The target is a bacterial thioredoxin from the candidate phyla, a member of a family of small redox proteins. The site in question is an acidic helix and the loops around it, one of them largely hydrophobic.

Target sequence: MLEAISKTNFKNEVLQNPNLVLVDYWSPTCGPCDLYNEVLGNYKNPKITNLKVYKVNVDEEIELADQEQILVLPTTKIYAAGQCLKTILGVQNKTDLDTILEKLRLG

The binder is an antibody Fv, starting from: VH: EVQLQQSGAELVRPGALVKLSCKASGFTLAESAIHWVKQRPEQGLEWIGRINPKQGEIIYDPKFQGKASITADTSSNTAYLQLSSLTSEDTAVYYCARQIGVIKNNPMAYWGQGTSVTVSS VL: DIQMTQSPASLSVSVGETVTITCRASENIDKQLAWYQQKQGKSPQLLVYAASKLRDGVPSRFSGSGSGTQYSLKINSLQSEDFGNYYCQHYKNDSPWTFGGGTKLEIK

Co-folded model of the target and the binder:
Amino acid sequence: MLEAISKTNFKNEVLQNPNLVLVDYWSPTCGPCDLYNEVLGNYKNPKITNLKVYKVNVDEEIELADQEQILVLPTTKIYAAGQCLKTILGVQNKTDLDTILEKLRLG
Amino acid sequence: EVQLQQSGAELVRPGALVKLSCKASGFTLAESAIHWVKQRPEQGLEWIGRINPKQGEIIYDPKFQGKASITADTSSNTAYLQLSSLTSEDTAVYYCARQIGVIKNNPMAYWGQGTSVTVSS
Amino acid sequence: DIQMTQSPASLSVSVGETVTITCRASENIDKQLAWYQQKQGKSPQLLVYAASKLRDGVPSRFSGSGSGTQYSLKINSLQSEDFGNYYCQHYKNDSPWTFGGGTKLEIK
């Protein structure tokens, strides 16, 4: 189950998290976003410990989406220790996510 | 952070043309729509139109078609409002404003300080 | 075009009082409504968007509500810094956005 995040807990759960955090920026009116949310909700990779995966509804979190410069949906941002390490535009499959996340955990 | 710095006050004669500027800092102009708003002395606010520089979209209120021309220069991070064939009805403060985000239509969250235009003979 | 009818045009009230400003749209705007505050000689400032969401940094004594064609801004326990002009605005559709006529909030 993909946990939702708002501006009120973004700092604590995402920016102050030392582990990898994946945030999916989506909207109910975004067609591709439904399928991608399902992919992320089922996402598992045993090589990536303590990974947190969240979603942000940009229709509800307009200020957070603006702060994070979200221009296209879906957008995936990957964070660690207060830094955005990667921004990915569009839908990603499990294989691509595995490749990206496994490279980032070494950094 | 996000700032919109507008050009200085203008005192102009009827029939003239004026070009107002709105320089953005703290964000790239292509990241958001820029709106222009008119406020006549002791009057309410009137929306003139907007430009989305990345997508090239420019929309005007029909009342300002032919009067106003909105442009942007992404290389200087500056938006412009040109007003032509000036009359006393054009005497107003003109604001530029940045819309929050570009994913959906959203209201204007960041406003410039305004430019006063006075049209007098 | 969508017309916005704002009332009252002016209010004289004392610090500590509670006020409500209303805004009616000529058609359903589906909560695509903003409230702005403008103090004399200053630019407008966004207070509320999406009918009921407070902009970050706006005091909690401000609240917006409404749906369809009827919307309101409520200010509880007015402070001296709350006096000024208030405007509603719809931002539905891609052409023209319109403001309400404004409400001047003055100290009694």
């Amino acid at each position: 189950m993909l946990e939702a995040i708002s501006k009120t807990n973004f700092k604590n759960e995402v920016l102050q998290n030392p582990n990898l955090v994946l945030v999916d920026y989506w909207s109910p009116t975004c067609g591709p976003c439904d399928l991608y949310n399902e992919v992320l909700g089922n996402y598992k990779n045993p090589k990536i410990t303590n990974l947190k995966v969240y979603k942000v509804n940009v229709d509800e979190e307009i200020e957070l989406a603006d702060q994070e410069q979200i221009l296209v949906l879906p957008t995936t941002k990957i964070y660690a220790a207060g830094q955005c390490l990667k921004t990915i535009l569009g839908v990603q499959n499990k294989t691509d996510l595995d490749t990206i996340l496994e490279k980032l955990r070494l950094g | 952070e996000v700032q919109l710095q507008q050009s200085g006050a203008e005192l102009v004669r009827p029939g003239a043309l004026v070009k107002l500027s709105c320089k953005a800092s703290g964000f790239t102009l292509a990241e958001s729509a820029i709106h222009w708003v008119k406020q006549r002395p002791e009057q309410g606010l009137e929306w003139i139109g907007r430009i989305n520089p990345k997508q090239g979209e420019i929309i005007y209120d029909p009342k300002f078609q032919g009067k106003a021309s909105i442009t942007a220069d992404t290389s200087s991070n500056t938006a412009y409002l040109q007003l032509s064939s000036l009359t006393s009805e054009d005497t107003a403060v003109y604001y530029c404003a940045r819309q929050i985000g570009v994913i959906k239509n959203n209201p204007m969250a960041y406003w410039g300080q305004g430019t006063s235009v006075t049209v007098s003979s | 075009d969508i017309q916005m009818t704002q009332s009252p045009a002016s209010l004289s009230v004392s610090v500590g009082e509670t006020v409500t400003i209303t805004c009616r749209a000529s058609e359903n705007i589906d909560k695509q409504l903003a409230w702005y505050q403008q103090k004399q000689g200053k630019s407008p400032q966004l207070l509320v968007y999406a009918a009921s969401k407070l902009r970050d940094g706006v005091p909690s004594r401000f609240s917006g509500s409404g749906s369809g064609t009827q919307y309101s801004l409520k200010i509880n326990s007015l402070q001296s810094e709350d006096f000024g002009n208030y405007y509603c605005q719809h931002y539905k559709n891609d052409s023209p956005w319109t403001f309400g006529g404004g409400t001047k909030l003055e100290i009694k």

All structures and outcomes here are model predictions, not experimental results. Antibody residues are marked HC (heavy chain) or LC (light chain) and numbered sequentially along each chain, not by an antibody scheme. Residues without a chain label are the target's.

The helix presents I62, E63 and D66, with D59 and E60 just before it and the I70 to L73 loop after it. At the start, CDR-H3 spans the helix and both loops, while LC Y49 and CDR-L2 gather around E63. Each design is made from the best one so far, which I call the baseline.

In the presence of HC N106M/HC Y110E/LC Y49H, predicted binding to the target appears diminished. In the baseline, HC N106 rests on I62, HC Y110 grazes D66, and LC Y49 lies against I62 and E63, hydrogen bonding to the latter. The variant has no reliable pose. A new glutamate near D66 could be repelled, but the three changes can't be separated here.

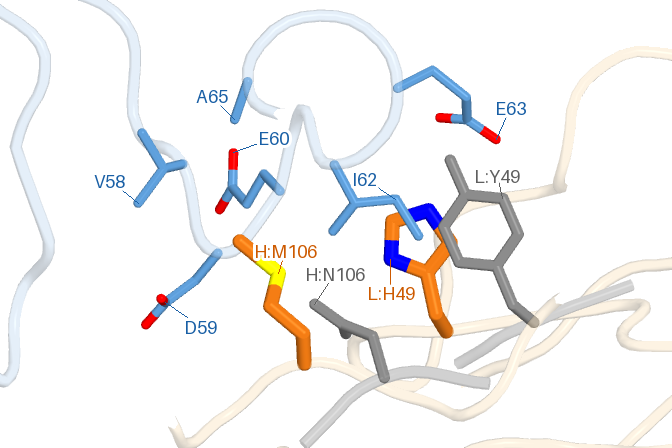
LC Y49H and HC N106M near D59, E60, I62 and E63, with old side chains in gray, new ones in orange and target residues in blue. Dashes in these pictures mark polar contacts in a single prediction; the text follows the consensus of the predictions, so the two can differ.

With HC R98F/LC Y49W/LC L54N, the modelled complex seems more loosely bound. Phenylalanine can't make the salt bridge from HC R98 to D66, and tryptophan lacks the hydroxyl that LC Y49 offers E63. LC L54 only brushes E63. Either polar loss might matter, but the model can't place this variant with confidence.

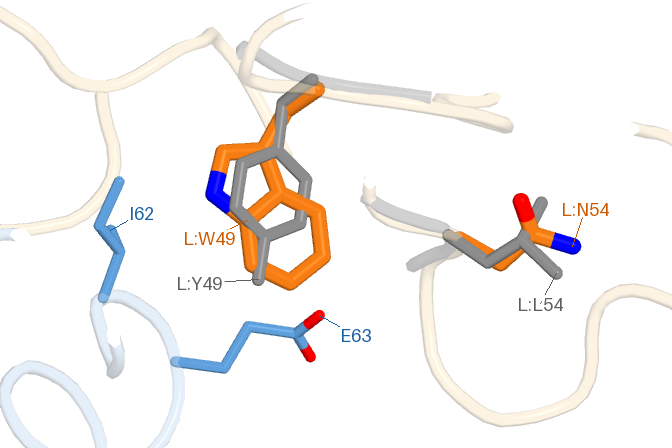
LC Y49W and LC L54N beside I62 and E63, overlaid on the baseline pose.

Predicted affinity after LC R55K stands above that of the baseline. The arginine in CDR-L2 hardly reaches E63, whereas lysine packs against it and forms a salt bridge. Both are positive, so the gain probably comes from how the slimmer side chain places its charge. This becomes the baseline.

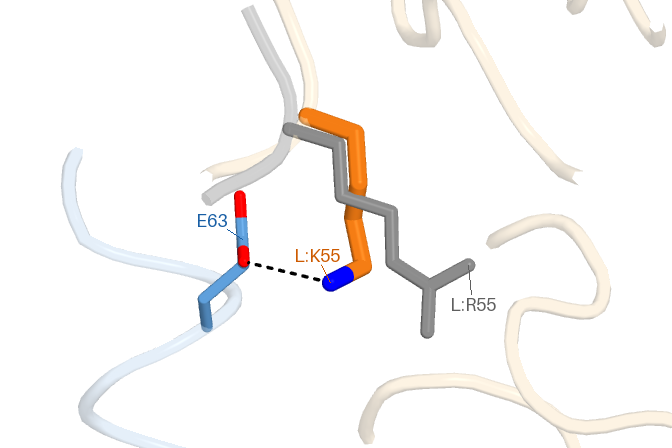
LC R55K next to E63.

For mutant LC D30G, computed target binding is greatly diminished. This CDR-L1 aspartate has no stable contact with the target, yet the variant loses a dependable pose. Glycine might loosen the loop, but the contacts don't explain the result.

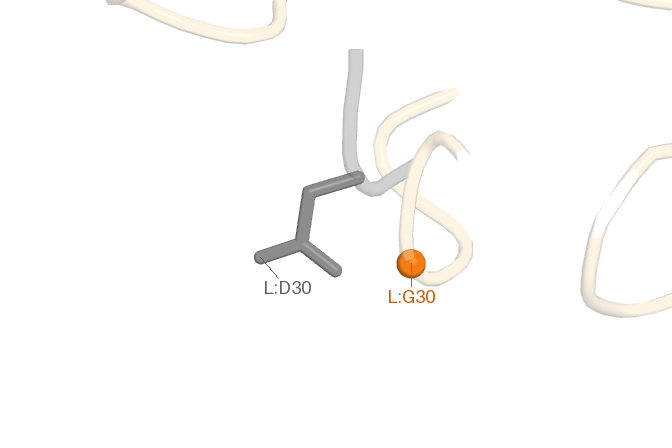
LC D30G, with no target residue close enough to draw.

Under the HC R98S variant, interaction with the target is expected to be strongly disfavoured. The arginine at the base of CDR-H3 pairs with D66, and serine is short and uncharged. No convincing pose emerges, which suggests that this salt bridge helps anchor the loop on the helix.

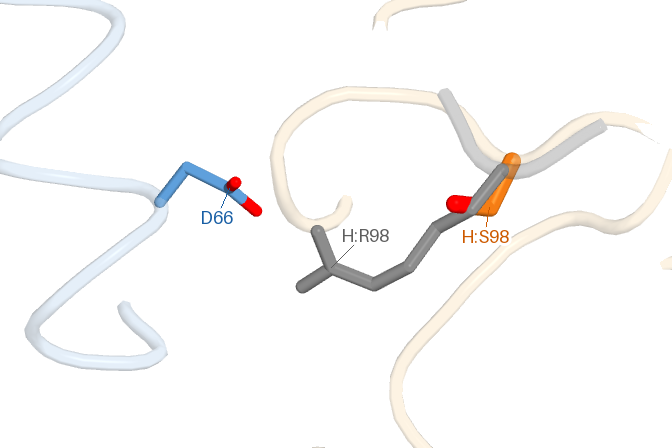
HC R98S near D66, overlaid on the baseline pose.

In models of the complex, the HC E31N/HC I100L/HC N105D variant binds more favourably than the baseline. HC 31, in CDR-H1, touches L71 before and after, and HC 105 has no lasting contact either way. At HC 100, the baseline's isoleucine packs only on I62, while leucine also covers E63 and D66. LC K53 loses its hydrogen bond to the E60 backbone. The wider packing may help, though no single change can take the credit. All three are carried forward.

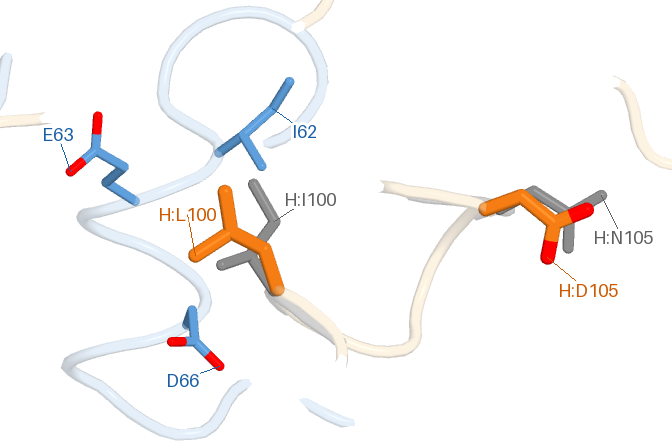
HC I100L and HC N105D, with I62, E63 and D66.

In the presence of LC Y49P, predicted binding appears sharply diminished. Proline removes both the ring that covers I62 and E63 and the hydrogen bond to E63, and it may distort the framework leading into CDR-L2. The model finds no trustworthy arrangement for the complex.

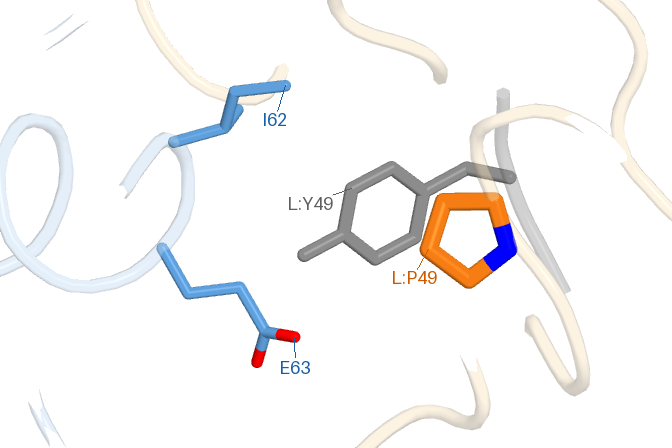
LC Y49P beside I62 and E63, overlaid on the baseline pose.

With HC I103L/HC K104S/HC N106G, the predicted complex seems more loosely bound. HC I103 lies along I70, L71, V72 and L73, and leucine keeps all but V72. HC K104 only skims D59 in this baseline, and serine makes similarly faint contact with V58, D59 and I62. Glycine gives up HC N106's light touch on I62. LC D56 is no longer close to the like charge of E63, but that relief apparently doesn't offset the thinner packing and a possibly floppier CDR-H3.

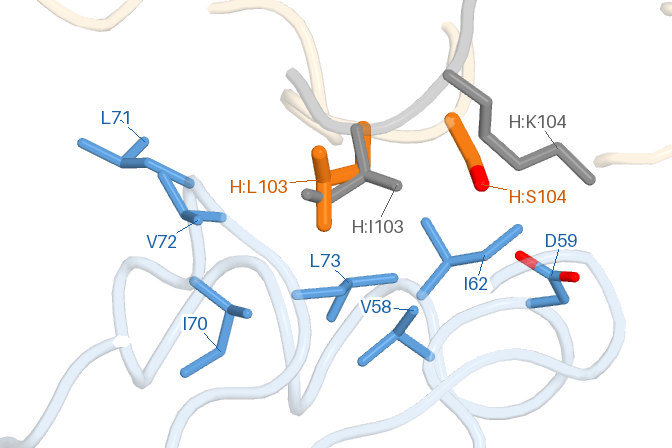
HC I103L and HC K104S among V58, D59, I62 and I70 to L73.

Computed affinity after HC L100A stands far below that of the baseline. Leucine spreads over I62, E63 and D66, which a lone methyl group can't do, and the pose becomes uncertain. Even an acidic helix offers nonpolar surface, here an isoleucine and the carbon stems of the acids, and covering it seems important.

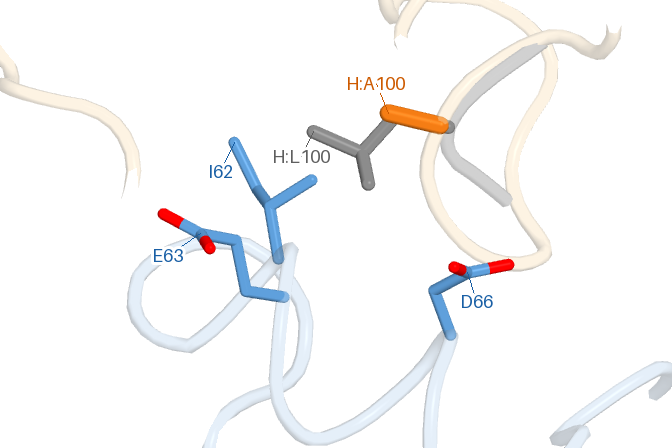
HC L100A facing I62, E63 and D66, overlaid on the baseline pose.

For mutant LC L54E, predicted target binding is preserved. Leucine and glutamate both make only marginal contact with E63, presumably why the extra negative charge is tolerated. LC K53 regains its hydrogen bond to the E60 backbone without a clear benefit. The baseline keeps its leucine.

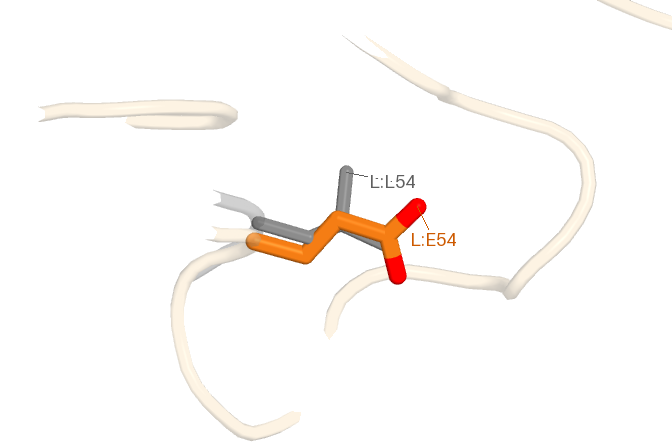
LC L54E, with no target residue near enough to show.

Under the HC L100F variant, the interaction is predicted to be disfavoured. Phenylalanine still packs on I62, E63 and D66, but other contacts shift. HC I103 leaves V72, and LC K55 loses both its packing and its salt bridge with E63, although LC K53 recovers the E60 backbone bond. The ring is probably too bulky to sit here without displacing its neighbours.

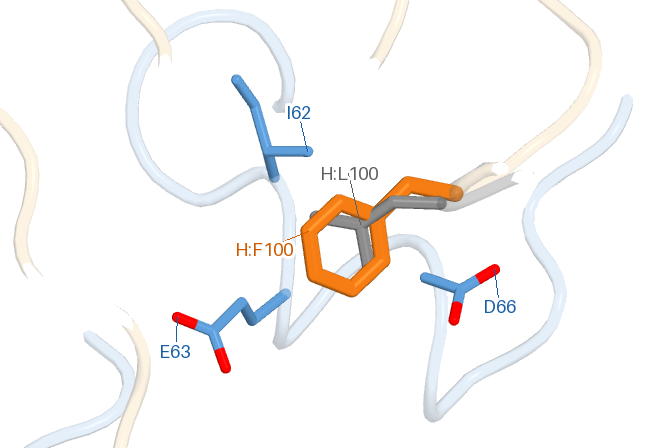
HC L100F against I62, E63 and D66.

In the modelled complex, the LC Y49H variant binds about as favourably as the baseline. Histidine gives up tyrosine's packing on E63 but still hydrogen bonds to it and rests on I62, so a smaller polar ring seems sufficient. This hints that the first design suffered from its HC changes, though the background differs. Tyrosine stays.

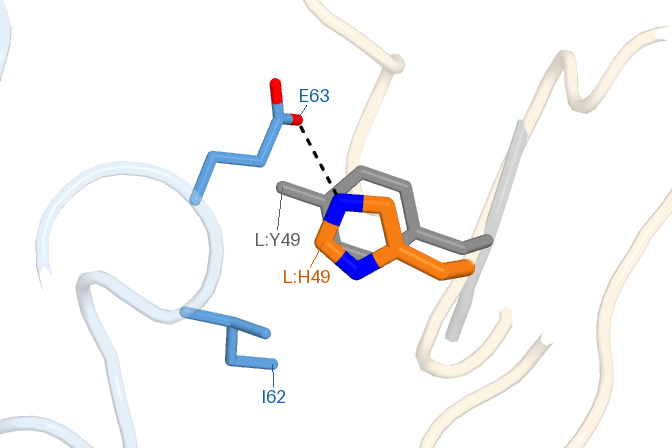
LC Y49H alongside I62 and E63.

In the presence of HC A33V, predicted binding appears enhanced. Neither alanine nor valine at this CDR-H1 position holds a contact with the target, but HC N106 now packs on I62. The larger side chain may be bracing CDR-H3 from within the antibody, though that is only an inference. Valine joins the baseline.

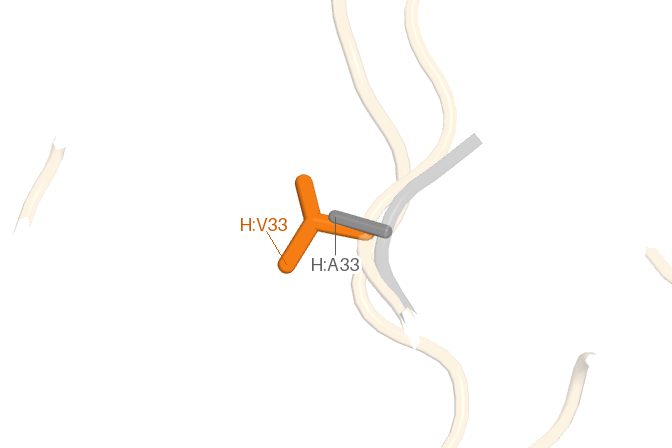
HC A33V, with no target residue within drawing range.

With HC G101Y, the computed complex seems much more loosely bound. The glycine hydrogen bonds to D66 through its backbone, which brings CDR-H3 very close to the helix. Tyrosine yields no credible pose, probably because there is no room for it or because the loop needs glycine's backbone freedom.

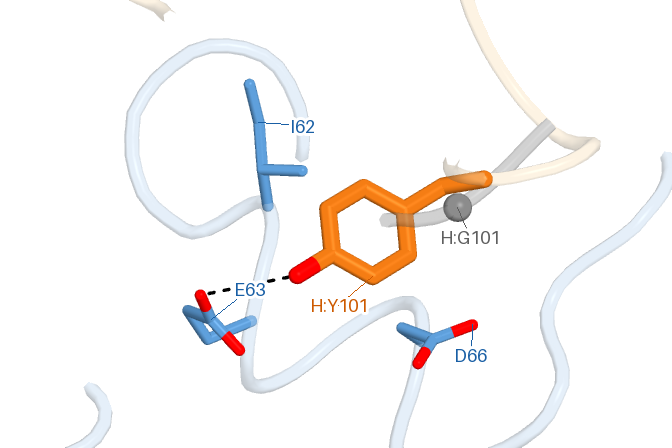
HC G101Y near I62, E63 and D66.

Predicted affinity after HC R98Y stands below that of the baseline. Tyrosine packs on D66 and hydrogen bonds to it, but the salt bridge is gone. Elsewhere, LC K53 gains packing on E60 and LC D56 moves clear of the E63 charge. The loss is milder than with serine, suggesting that reaching D66 counts for something and reaching it with a positive charge counts for more.

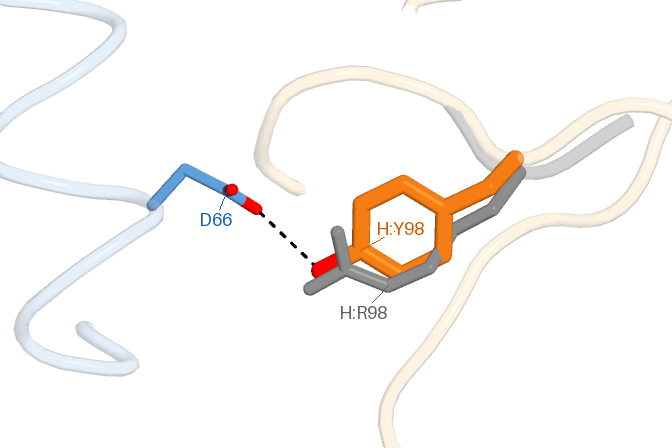
HC R98Y next to D66.

For mutant HC L100I/HC N106R/LC K55L, modelled target binding is diminished. Isoleucine covers I62, E63 and D66 here just as leucine does, so the earlier difference between them depends on context. Arginine at HC 106 keeps the I62 packing and adds a salt bridge to D59 and a hydrogen bond to the V58 backbone. Leucine at LC 55 still touches E63 but can't pair with its charge, and LC K53 loses a salt bridge to E60. Those light chain losses may outweigh the new bonds, but the individual effects are unresolved.

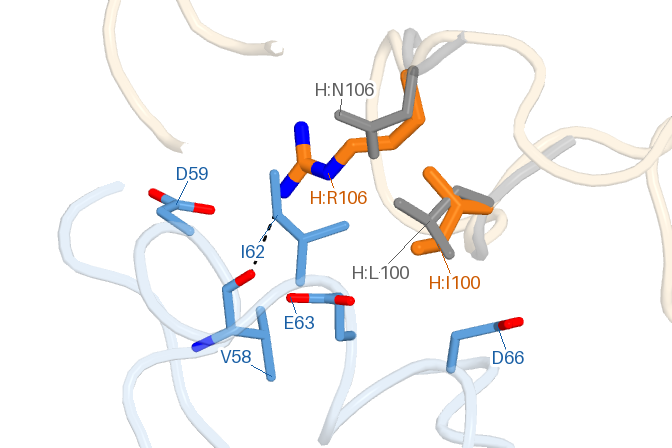
HC L100I and HC N106R, with V58, D59, I62, E63 and D66.

Under the HC G101R variant, interaction with the target is expected to be heavily disfavoured. A positive charge near D66 looks attractive on paper, but glycine's backbone already supplies the hydrogen bond there, and arginine leaves no well-defined pose. As with tyrosine, space or backbone geometry is the likely limit.

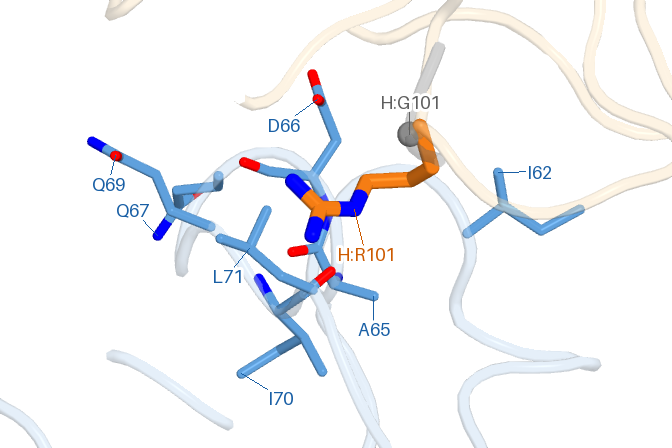
HC G101R among I62, A65, D66, Q67 and Q69 to L71, overlaid on the baseline pose.

The best design overall carries HC E31N/HC A33V/HC I100L/HC N105D/LC R55K. It is predicted to bind far better than the starting antibody, with moderate confidence in the interface.

Final sequence: VH: EVQLQQSGAELVRPGALVKLSCKASGFTLANSVIHWVKQRPEQGLEWIGRINPKQGEIIYDPKFQGKASITADTSSNTAYLQLSSLTSEDTAVYYCARQLGVIKDNPMAYWGQGTSVTVSS VL: DIQMTQSPASLSVSVGETVTITCRASENIDKQLAWYQQKQGKSPQLLVYAASKLKDGVPSRFSGSGSGTQYSLKINSLQSEDFGNYYCQHYKNDSPWTFGGGTKLEIK

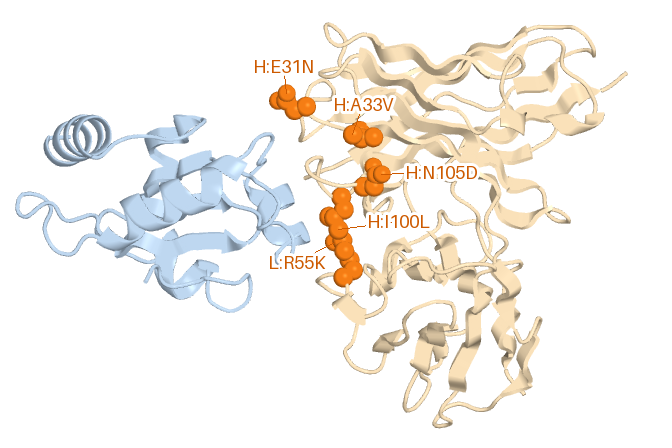
The whole final complex, with the target in pale blue, the binder in pale orange and the side chains that differ from the start as orange spheres.

For this target, the predictions favour well-placed positive charges around a closely fitting hydrophobic centre. That means arginine at HC 98 for D66 and lysine at LC 55 for E63, with LC K53 and HC K104 pairing with E60 and D59 in the final model. They favour a medium aliphatic side chain such as leucine at HC 100 over the helix, glycine at HC 101 against D66, and a hydrogen-bonding ring, tyrosine or histidine, at LC 49. HC V102 and HC I103 supply nonpolar cover for the I70 to L73 loop, though neither is tested alone. Away from the contacts, valine is preferred to alanine at HC 33.

They argue against removing the charge at HC 98, going as small as alanine or as large as phenylalanine at HC 100, putting a large side chain at HC 101, or using proline at LC 49. LC 54 tolerates an acid, but a lack of target contact doesn't make a position free to change, as the predicted cost of LC D30G shows.